# Mutations in a minibinder designed against a bacterial Cdc6 C-terminal domain-containing protein

Target sequence: MNKNLITFENKIIKVLLKNVYKKIDVEITYQFVNPYQLITKELKILKNSKHEISSSDLRNLNYYSLRKKGILLINNLVNIDRKYFNKKSNNISYLSIPEKNLENKIKKRQIKTRSILLAAYAYLYINYQLKSGNNYSLYLSKRLNYSENYIKSLTKELFKESYLIKNVDGVPGGVISTKTIKIINSQKFQQIL

Starting binder, 63 residues: SKEEVLKILDKIDEELFYEMVGLKVLLNELGNDNKEIQKIYGIVKNASDAVEDEMDKIIKEMQ

Structure prediction before any mutation:
Amino acid sequence: MNKNLITFENKIIKVLLKNVYKKIDVEITYQFVNPYQLITKELKILKNSKHEISSSDLRNLNYYSLRKKGILLINNLVNIDRKYFNKKSNNISYLSIPEKNLENKIKKRQIKTRSILLAAYAYLYINYQLKSGNNYSLYLSKRLNYSENYIKSLTKELFKESYLIKNVDGVPGGVISTKTIKIINSQKFQQIL
Amino acid sequence: SKEEVLKILDKIDEELFYEMVGLKVLLNELGNDNKEIQKIYGIVKNASDAVEDEMDKIIKEMQ
Repeated sequence: MNKNLITFENKIIKVLLKNVYKKIDVEITYQFVNPYQLITKELKILKNSKHEISSSDLRNLNYYSLRKKGILLINNLVNIDRKYFNKKSNNISYLSIPEKNLENKIKKRQIKTRSILLAAYAYLYINYQLKSGNNYSLYLSKRLNYSENYIKSLTKELFKESYLIKNVDGVPGGVISTKTIKIINSQKFQQIL
Repeated sequence: SKEEVLKILDKIDEELFYEMVGLKVLLNELGNDNKEIQKIYGIVKNASDAVEDEMDKIIKEMQ
């Protein structure tokens, strides 16, 4: 990895993703809300050719995928010391969990422990905020094969039982709690991945 | 109160985490075999571990 690709200052990490599509580089600026959660603050697109950035170029840049790739690079850098499940140094490792695997486990009703289910759902809820837009209940109901009413009920339970924390400035979808992070880092949760 | 002490310690540990991130980024720039920066990282990591140990002790006392 090029050692000039990541910078950090004042809880802000910038990641340069080179040549993600036809000579286009993307720099993503993230900010730590806490040790467990990053929010995206800036996306910068640079085309390294004489041609201008086109609508076709923009259609071929998947924001969600690029955001995830940047977080994975940060996670690999910061989590060099993670060797055991109960170490706090694994705090960002939850960001490398393949959402599709969790989605499938919930959809197939393969998660039998309520706390494991709620932690997995909390992770999907937070990470799918950028995809779901304003109608998270419809989006997640289709993905998880639940009714919209049940999705709304699950979401209320997440906040009621402190899997997520509400009313954090700049993070309207909520913040993942320490409770949820402990469950995600548990051996039992890791076994369902 | 013990709850207030836990909140303060958790905040301190959060700040130590950000310092560790900064040190990891610095190692990435200078080379991960830089012994001076590795030593500083280890000192900060040990401080964080000590804070977490004290937090665990206080939590057990509250039960």

The starting binder met the target through the first of its two helices. Binder F17, Y18 and V21 covered a largely hydrophobic patch that included target F8, F32, P35 and V78. On one side, binder E14 lay against target P35; on the other, binder V25 reached target I6, T7 and F8, and binder N28 met target L77.

All structures were predicted, and every change in binding reflects a model's assessment of the interface rather than a measurement. Each variant was made from, and compared with, the reference, meaning the best design up to that point. Residues belong to the binder unless assigned to the target.

## 1. E3D and E14D

The pair E3D and E14D was computed to be favorable. D14 kept the glutamate's contact with target P35 and added a salt bridge to target R82, while position 3 stayed off the interface. Nearby, E15 paired with target K11 and Y18 reached target P35. The shorter acid at 14 may have placed its charge better, although it was not tested alone. This variant became the reference.

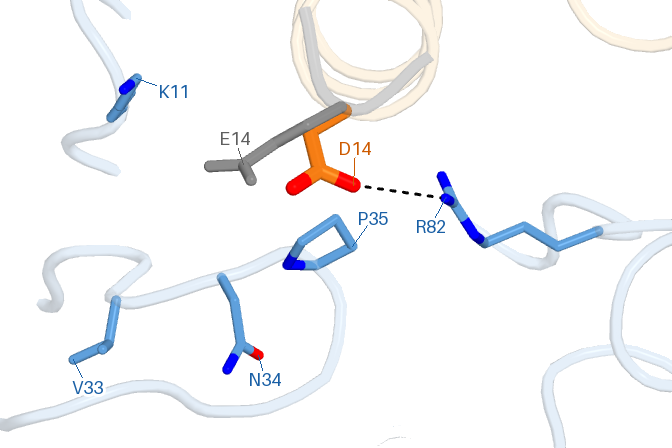
E14D near target K11, P35 and R82, with the old side chain in gray, the new one in orange and target residues in blue. Dashes in these pictures mark polar contacts in a single prediction; a bond that most other predictions lack is treated as absent in the text.

## 2. F17L, K45I, D49S and D53T

Together, F17L, K45I, D49S and D53T were computed to be unfavorable. F17 had spanned target F32, P35, V78, I80 and R82, whereas the smaller leucine reached just P35 and Y36 of the target. I45 traded a hydrogen bond to the backbone of target D81 for contact with target F85, and S49 only grazed target K88. The binder moved, losing salt bridges from position 53 to target K83 and from D13 and D14 to target R82. The reference was retained.

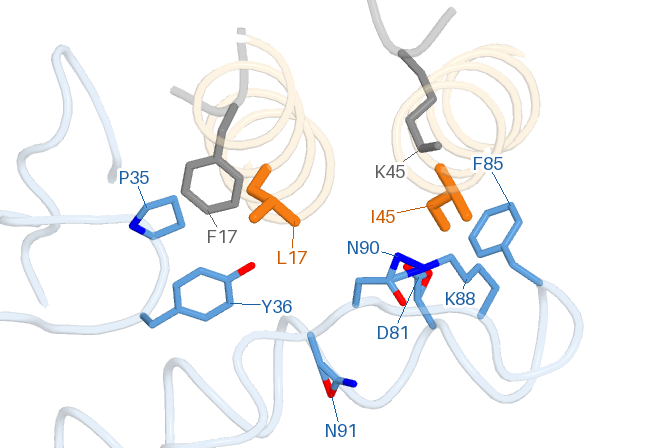
F17L and K45I with target P35, Y36, D81 and F85.

## 3. V21Y and D49W

V21Y with D49W was computed to be strongly unfavorable, despite added contacts at both positions. Y21 kept the valine's partners, target F8, F32 and V78, and extended to target I13 and I80. W49 newly engaged target D81, R82 and K83. However, the binder was repositioned, parting F17 from target V78 and N28 from target L77. The bulky rings may have displaced a helix that already fitted closely, and neither was kept.

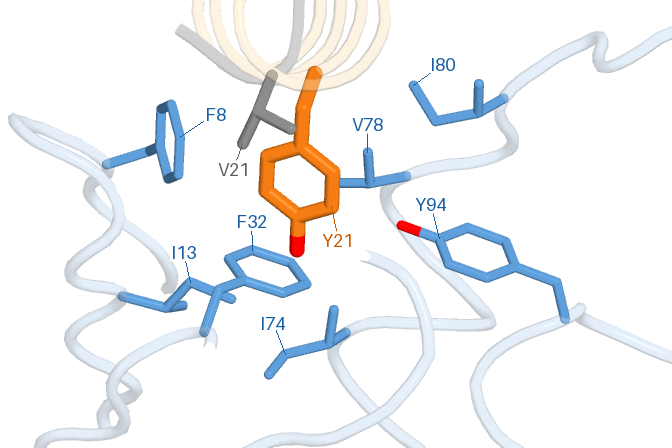
V21Y among target F8, I13, F32, V78 and I80.

## 4. D14Y and Y41W

Combining D14Y and Y41W was also computed to be highly unfavorable. Y14 lay against target N34 and P35 but could not replace the salt bridge to target R82, and W41 lost the tyrosine's marginal contact with target I80. F17 and Y18 also gave up some contacts, suggesting a disturbance that spread into the hydrophobic patch. The reference stood.

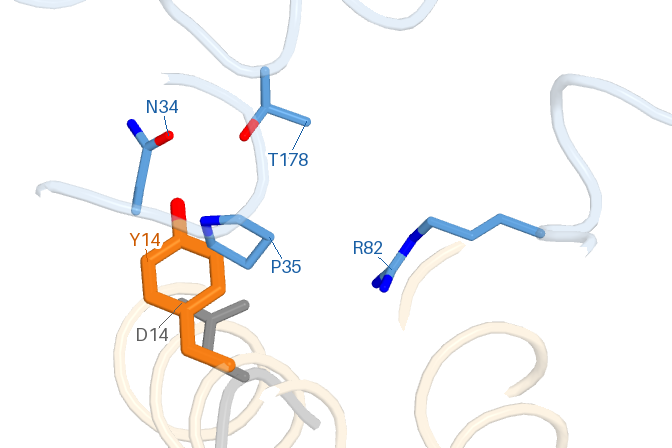
D14Y beside target N34, P35 and R82.

## 5. D14S, F17A, V25M and E52D

The variant carrying D14S, F17A, V25M and E52D was computed to be strongly unfavorable and was discarded. The model could not place it reliably, so only the old contacts offer clues. Serine removed the charge facing target R82, alanine removed the ring over target F32 and P35, and methionine lengthened the side chain facing target I6, T7 and F8. E52 had contacted target R82 and K83. The individual effects could not be separated.

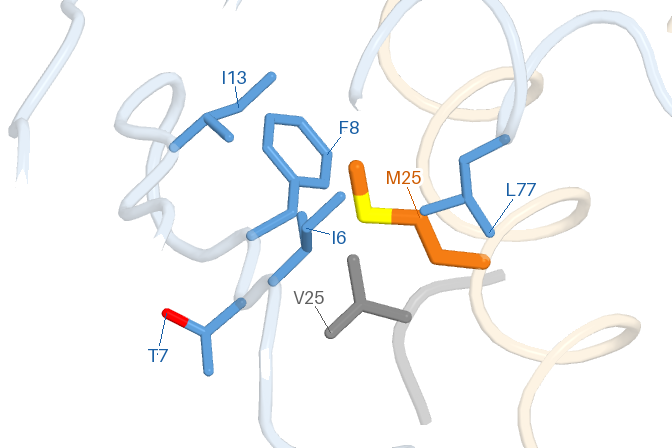
V25M near target I6, T7, F8 and L77.

## 6. F17Y and Y18Q

F17Y plus Y18Q was computed to be markedly unfavorable, with no dependable binding arrangement. In the reference, these neighboring rings jointly covered target F8, F32, P35 and V78. A hydroxyl at 17 and an amide at 18 made that face more polar, plausibly a poor match for a hydrophobic surface. Both mutations were dropped.

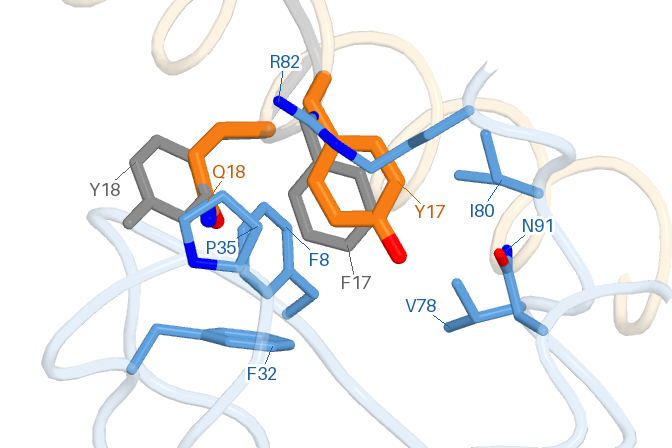
F17Y and Y18Q laid onto the reference pose, with target F8, F32, P35 and V78.

## 7. Y18L, G22Y, K24F and E29L

Introducing Y18L, G22Y, K24F and E29L was computed to be very unfavorable, and the position of the binder became uncertain. Leucine replaced the ring resting against target F8, K11, F32 and P35, while tyrosine added bulk where G22 had skimmed target F8. K24 had touched target I80, and E29 had no lasting partner. Extra hydrophobicity apparently did not substitute for fit, and the reference was unchanged.

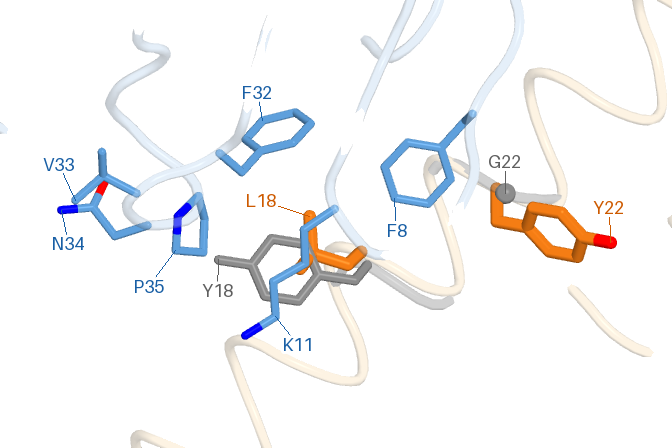
Y18L and G22Y laid onto the reference pose, near target F8, K11, F32 and P35.

## 8. V25A and I59M

V25A and I59M were jointly computed to be unfavorable. Valine had nestled against target I6, T7 and F8, but alanine made only glancing contacts, and N28 lost target L77. On helix 2, M59 gained contact with target F85 and K182. That gain probably failed to offset looser packing around position 25, and the pair was not adopted.

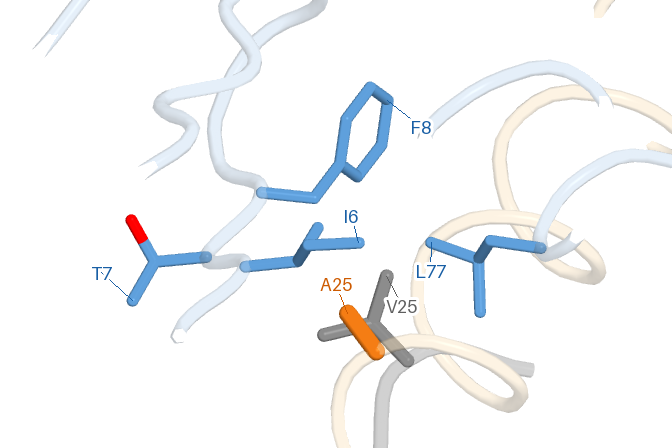
V25A facing target I6, T7, F8 and L77.

## 9. E29A and D53E

E29A with D53E was computed to be essentially neutral. Position 29 remained clear of the target. E53 lost the aspartate's salt bridge to target K83, while D13 gained a backbone hydrogen bond with target R82. The lost bridge may have been dispensable or compensated. The reference stayed in place.

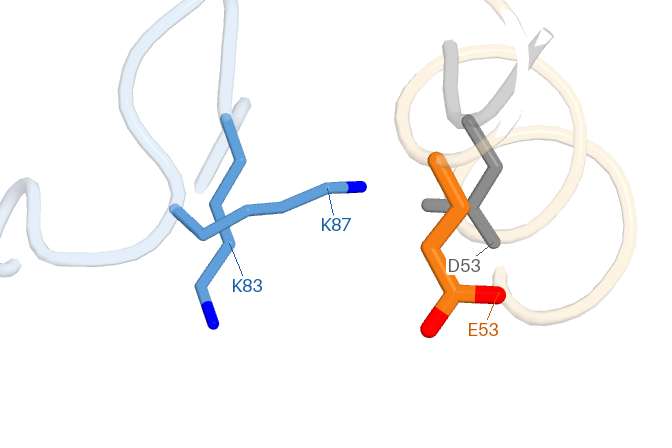
D53E near target K83 and K87.

## 10. D10A, D13Y, M20K and E52D

The set D10A, D13Y, M20K and E52D was computed to be favorable. The binder settled into a new orientation that engaged the target's C-terminal region. A10 sat against target T178 and K179, where the aspartate had made no steady contact. D52 paired with target K182, leaving the glutamate's partners, target R82 and K83. D3 now hydrogen-bonded to target Y163 and K179, though it also approached the like-charged target E161.

Y13 exchanged a salt bridge to target R82 for contact with target P35, and K20 lacked the methionine's contact with target I80. The salt bridges of D14 and E15 disappeared too. The new surface seemingly outweighed these losses, though no single mutation could be credited. All four entered the reference.

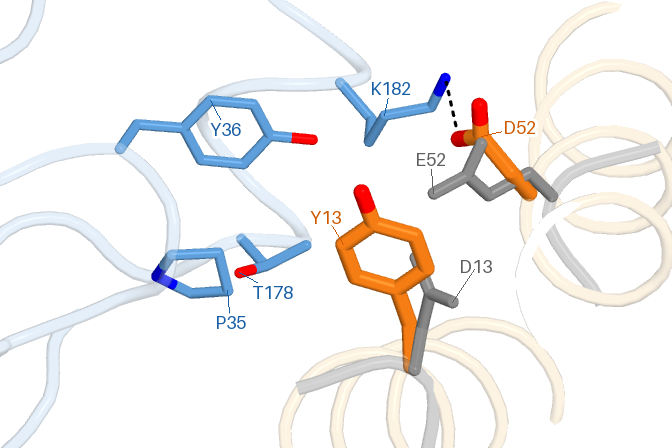
E52D and D13Y with target P35, Y36, T178 and K182, the old binder laid onto the new pose.

## 11. K7Q and M55D

Pairing K7Q with M55D was computed to be strongly unfavorable. K7 had hydrogen-bonded to the backbone of target K160 and touched target S162; the shorter, neutral glutamine did neither. D55 formed a salt bridge to target K182 in place of the methionine's packing against target T178 and K182. The binder shifted and D3 lost its hydrogen bonds, suggesting that the start of helix 1 had come loose. The variant was set aside.

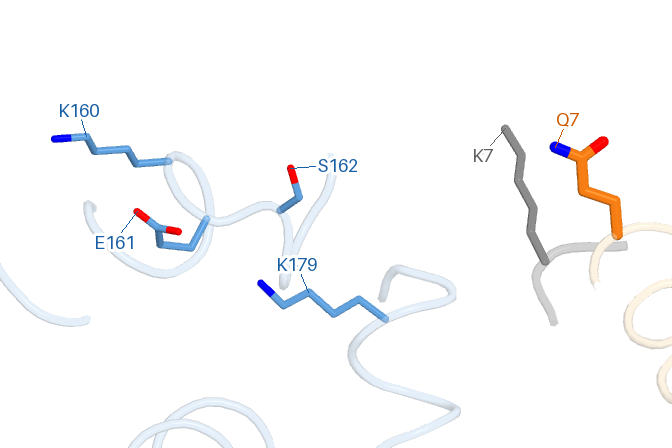
K7Q near target K160, E161, S162 and K179.

## 12. K60E and Q63P

K60E together with Q63P was computed to be favorable. E60 made a backbone hydrogen bond with target K188, where lysine had found no partner; an acid may better suit that basic neighbor. The terminal P63 gave up the glutamine's contacts with target I116, S186 and K188 and instead rested against target T113, with a backbone hydrogen bond. At the other end of the chain, D3 gained a hydrogen bond to target S115, and K7 met target E161 and K179. Both mutations were carried forward.

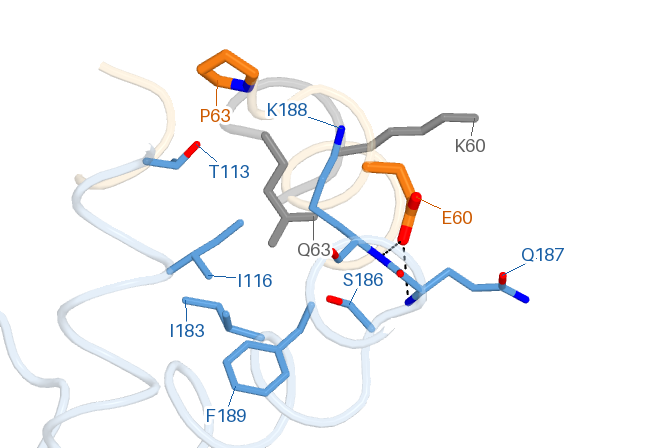
Q63P and K60E near target T113, I116, S186 and K188.

## 13. A10T, F17Y, M55Y and E60Y

Taken together, A10T, F17Y, M55Y and E60Y were computed to be highly unfavorable. Y17 preserved contact with target F32 and P35, and Y55 touched target T178 as well as K182. T10, however, only brushed target T178, and Y60 lost the bond to target K188. The binder moved, breaking the hydrogen bonds of D3 to target S115 and Y163. Larger side chains may have prevented a close approach. The reference was kept.

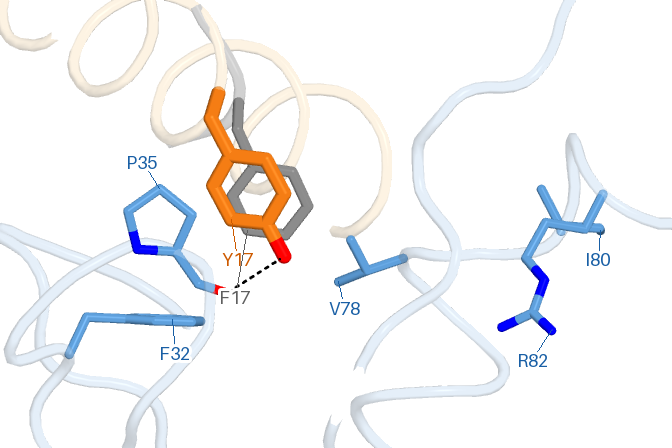
F17Y with target F32, P35, V78 and I80.

## 14. D3E and A10D

The combination of D3E and A10D was computed to be strongly unfavorable and was not retained. E3 held none of the aspartate's links to target S115, Y163 and K179. D10 hydrogen-bonded to target T178 but lacked the alanine's contact with target K179. As the binder shifted, L6 and K7 also lost contacts. Either lengthening the acid at 3 or placing a larger, charged group at 10 could have unseated this segment.

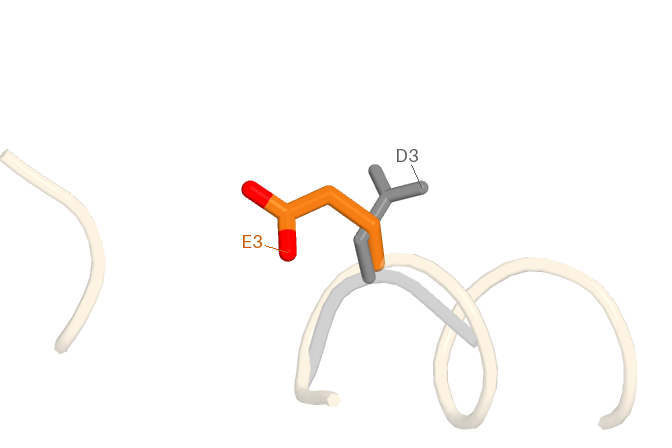
D3E, with the old binder laid onto the new pose and no target residue close enough to be drawn.

## 15. L6I, V25D, N28S and D56L

L6I, V25D, N28S and D56L were collectively computed to be very unfavorable, and no trustworthy complex emerged. D25 put a charge where valine had met target I6, T7 and F8, and L56 removed the acid paired with target K182. The other mutations reshaped side chains that had touched target K179 and I183 (L6) or target L77 (N28). Several anchors were probably weakened at once, and the reference held.

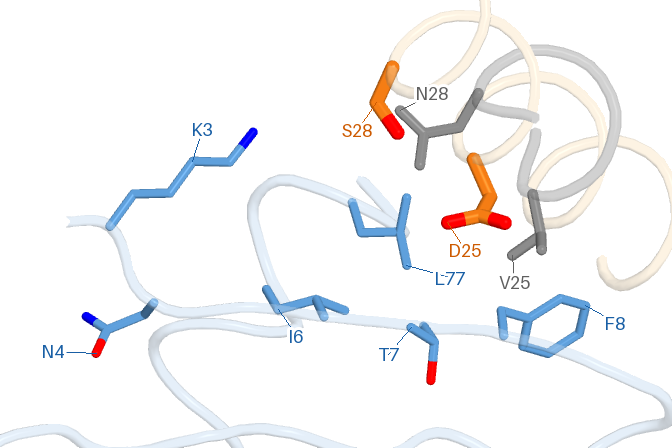
V25D and N28S near target I6, T7, F8 and L77.

## 16. Y18L, K20Q, V25E and I59R

With Y18L, K20Q, V25E and I59R, the change was computed to be strongly unfavorable, again without a reliable placement. K20 had been marginal, but the other mutations removed the ring over target F8 and F32, put a charge opposite target I6, and introduced arginine where isoleucine had met target K182 and I183. Buried charge and repulsion were both plausible costs. None was kept.

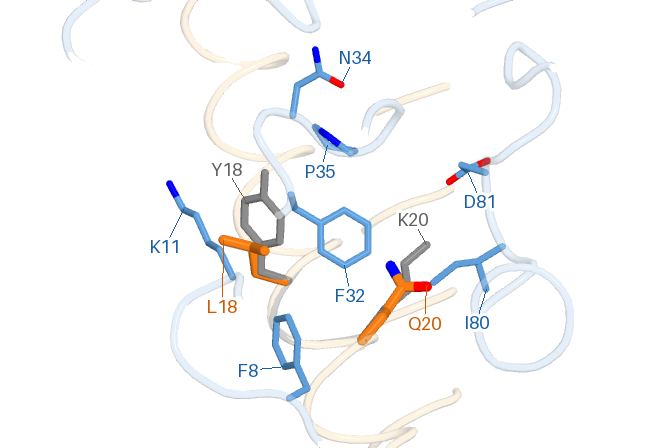
Y18L and K20Q laid onto the reference pose, with target F8, K11, F32 and D81.

## 17. Y13E, K20Q, N28Y and I40A

The mutations Y13E, K20Q, N28Y and I40A were computed to be markedly unfavorable as a group. E13 left target P35 and scarcely reached target R82. Q20 touched target I80, and position 40 remained outside the interface. Y28 kept target L77, adding contact with target I6 and a hydrogen bond to the backbone of target N4. Yet the binder was displaced and D3 lost target S115 and Y163, so gains at one end of helix 1 may have cost the other. The reference remained.

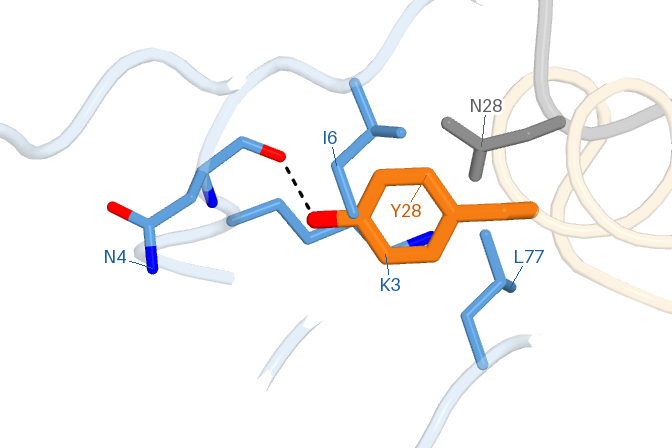
N28Y beside target K3, N4, I6 and L77.

## 18. Y18W, Y41L, I59L and E60D

Making Y18W, Y41L, I59L and E60D was computed to be unfavorable. W18 retained target K11 and F32 and gained target N34 and P35, but lost target F8. L59 added target S186 to its contacts, while position 41 made none. The shorter D60 no longer hydrogen-bonded to target K188, and P63 lost its packing with target T113. Either the altered ring or the loosened C-terminus could have been responsible, and the variant was not adopted.

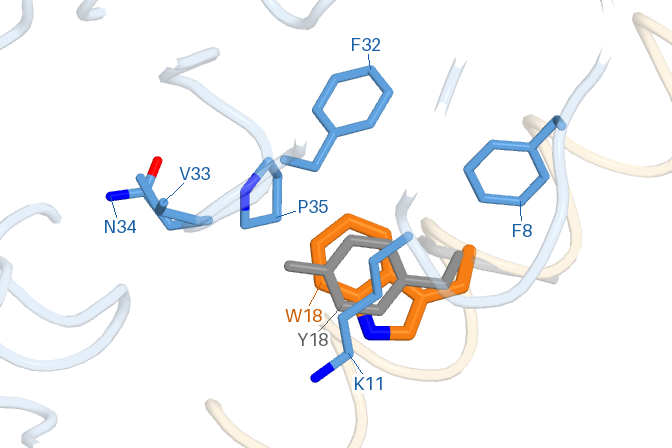
Y18W among target F8, K11, F32, N34 and P35.

## Final design and preferences of the target

The best design was variant 12: SKDEVLKILAKIYDELFYEKVGLKVLLNELGNDNKEIQKIYGIVKNASDAVDDEMDKIIEEMP

It carried E3D, D10A, D13Y, E14D, M20K, E52D, K60E and Q63P. Relative to the start, this set was computed to be strongly favorable, and the interface was predicted with confidence.

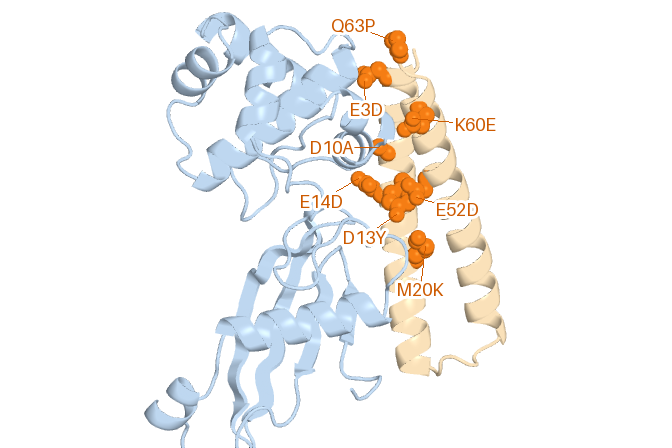
The final complex, with the target in pale blue, the binder in pale orange and side chains that differ from the start as orange spheres.

The predictions favored a binder that engaged two regions of the target, although mutations always came in groups and each positional preference is an inference. The hydrophobic patch was best served by phenylalanine at 17 against target F32 and P35, tyrosine at 18 over target F8 and F32, and compact valines at 21 and 25. Y13 and D14 bordered target P35, with D14 also hydrogen-bonding to target T178, and N28 covered target L77.

In the target's C-terminal region, the predictions favored a short acid at 3 for target S115, Y163 and K179, lysine at 7 for target K160 and E161, and a small nonpolar residue at 10 against target T178 and K179. Hydrophobic L6, M55 and I59 lined the stretch from target K179 to I183, while acids at 52 and 56 paired with target K182. E60, M62 and P63 held the binder's tail near target T113, S115 and K188.

The predictions argued against replacing the aromatics at 17 and 18, enlarging 10 or 21, shrinking or charging 25, and disturbing the polar network around 3 and 7. Above all, they disfavored new local contacts that came at the cost of a close fit along the length of helix 1.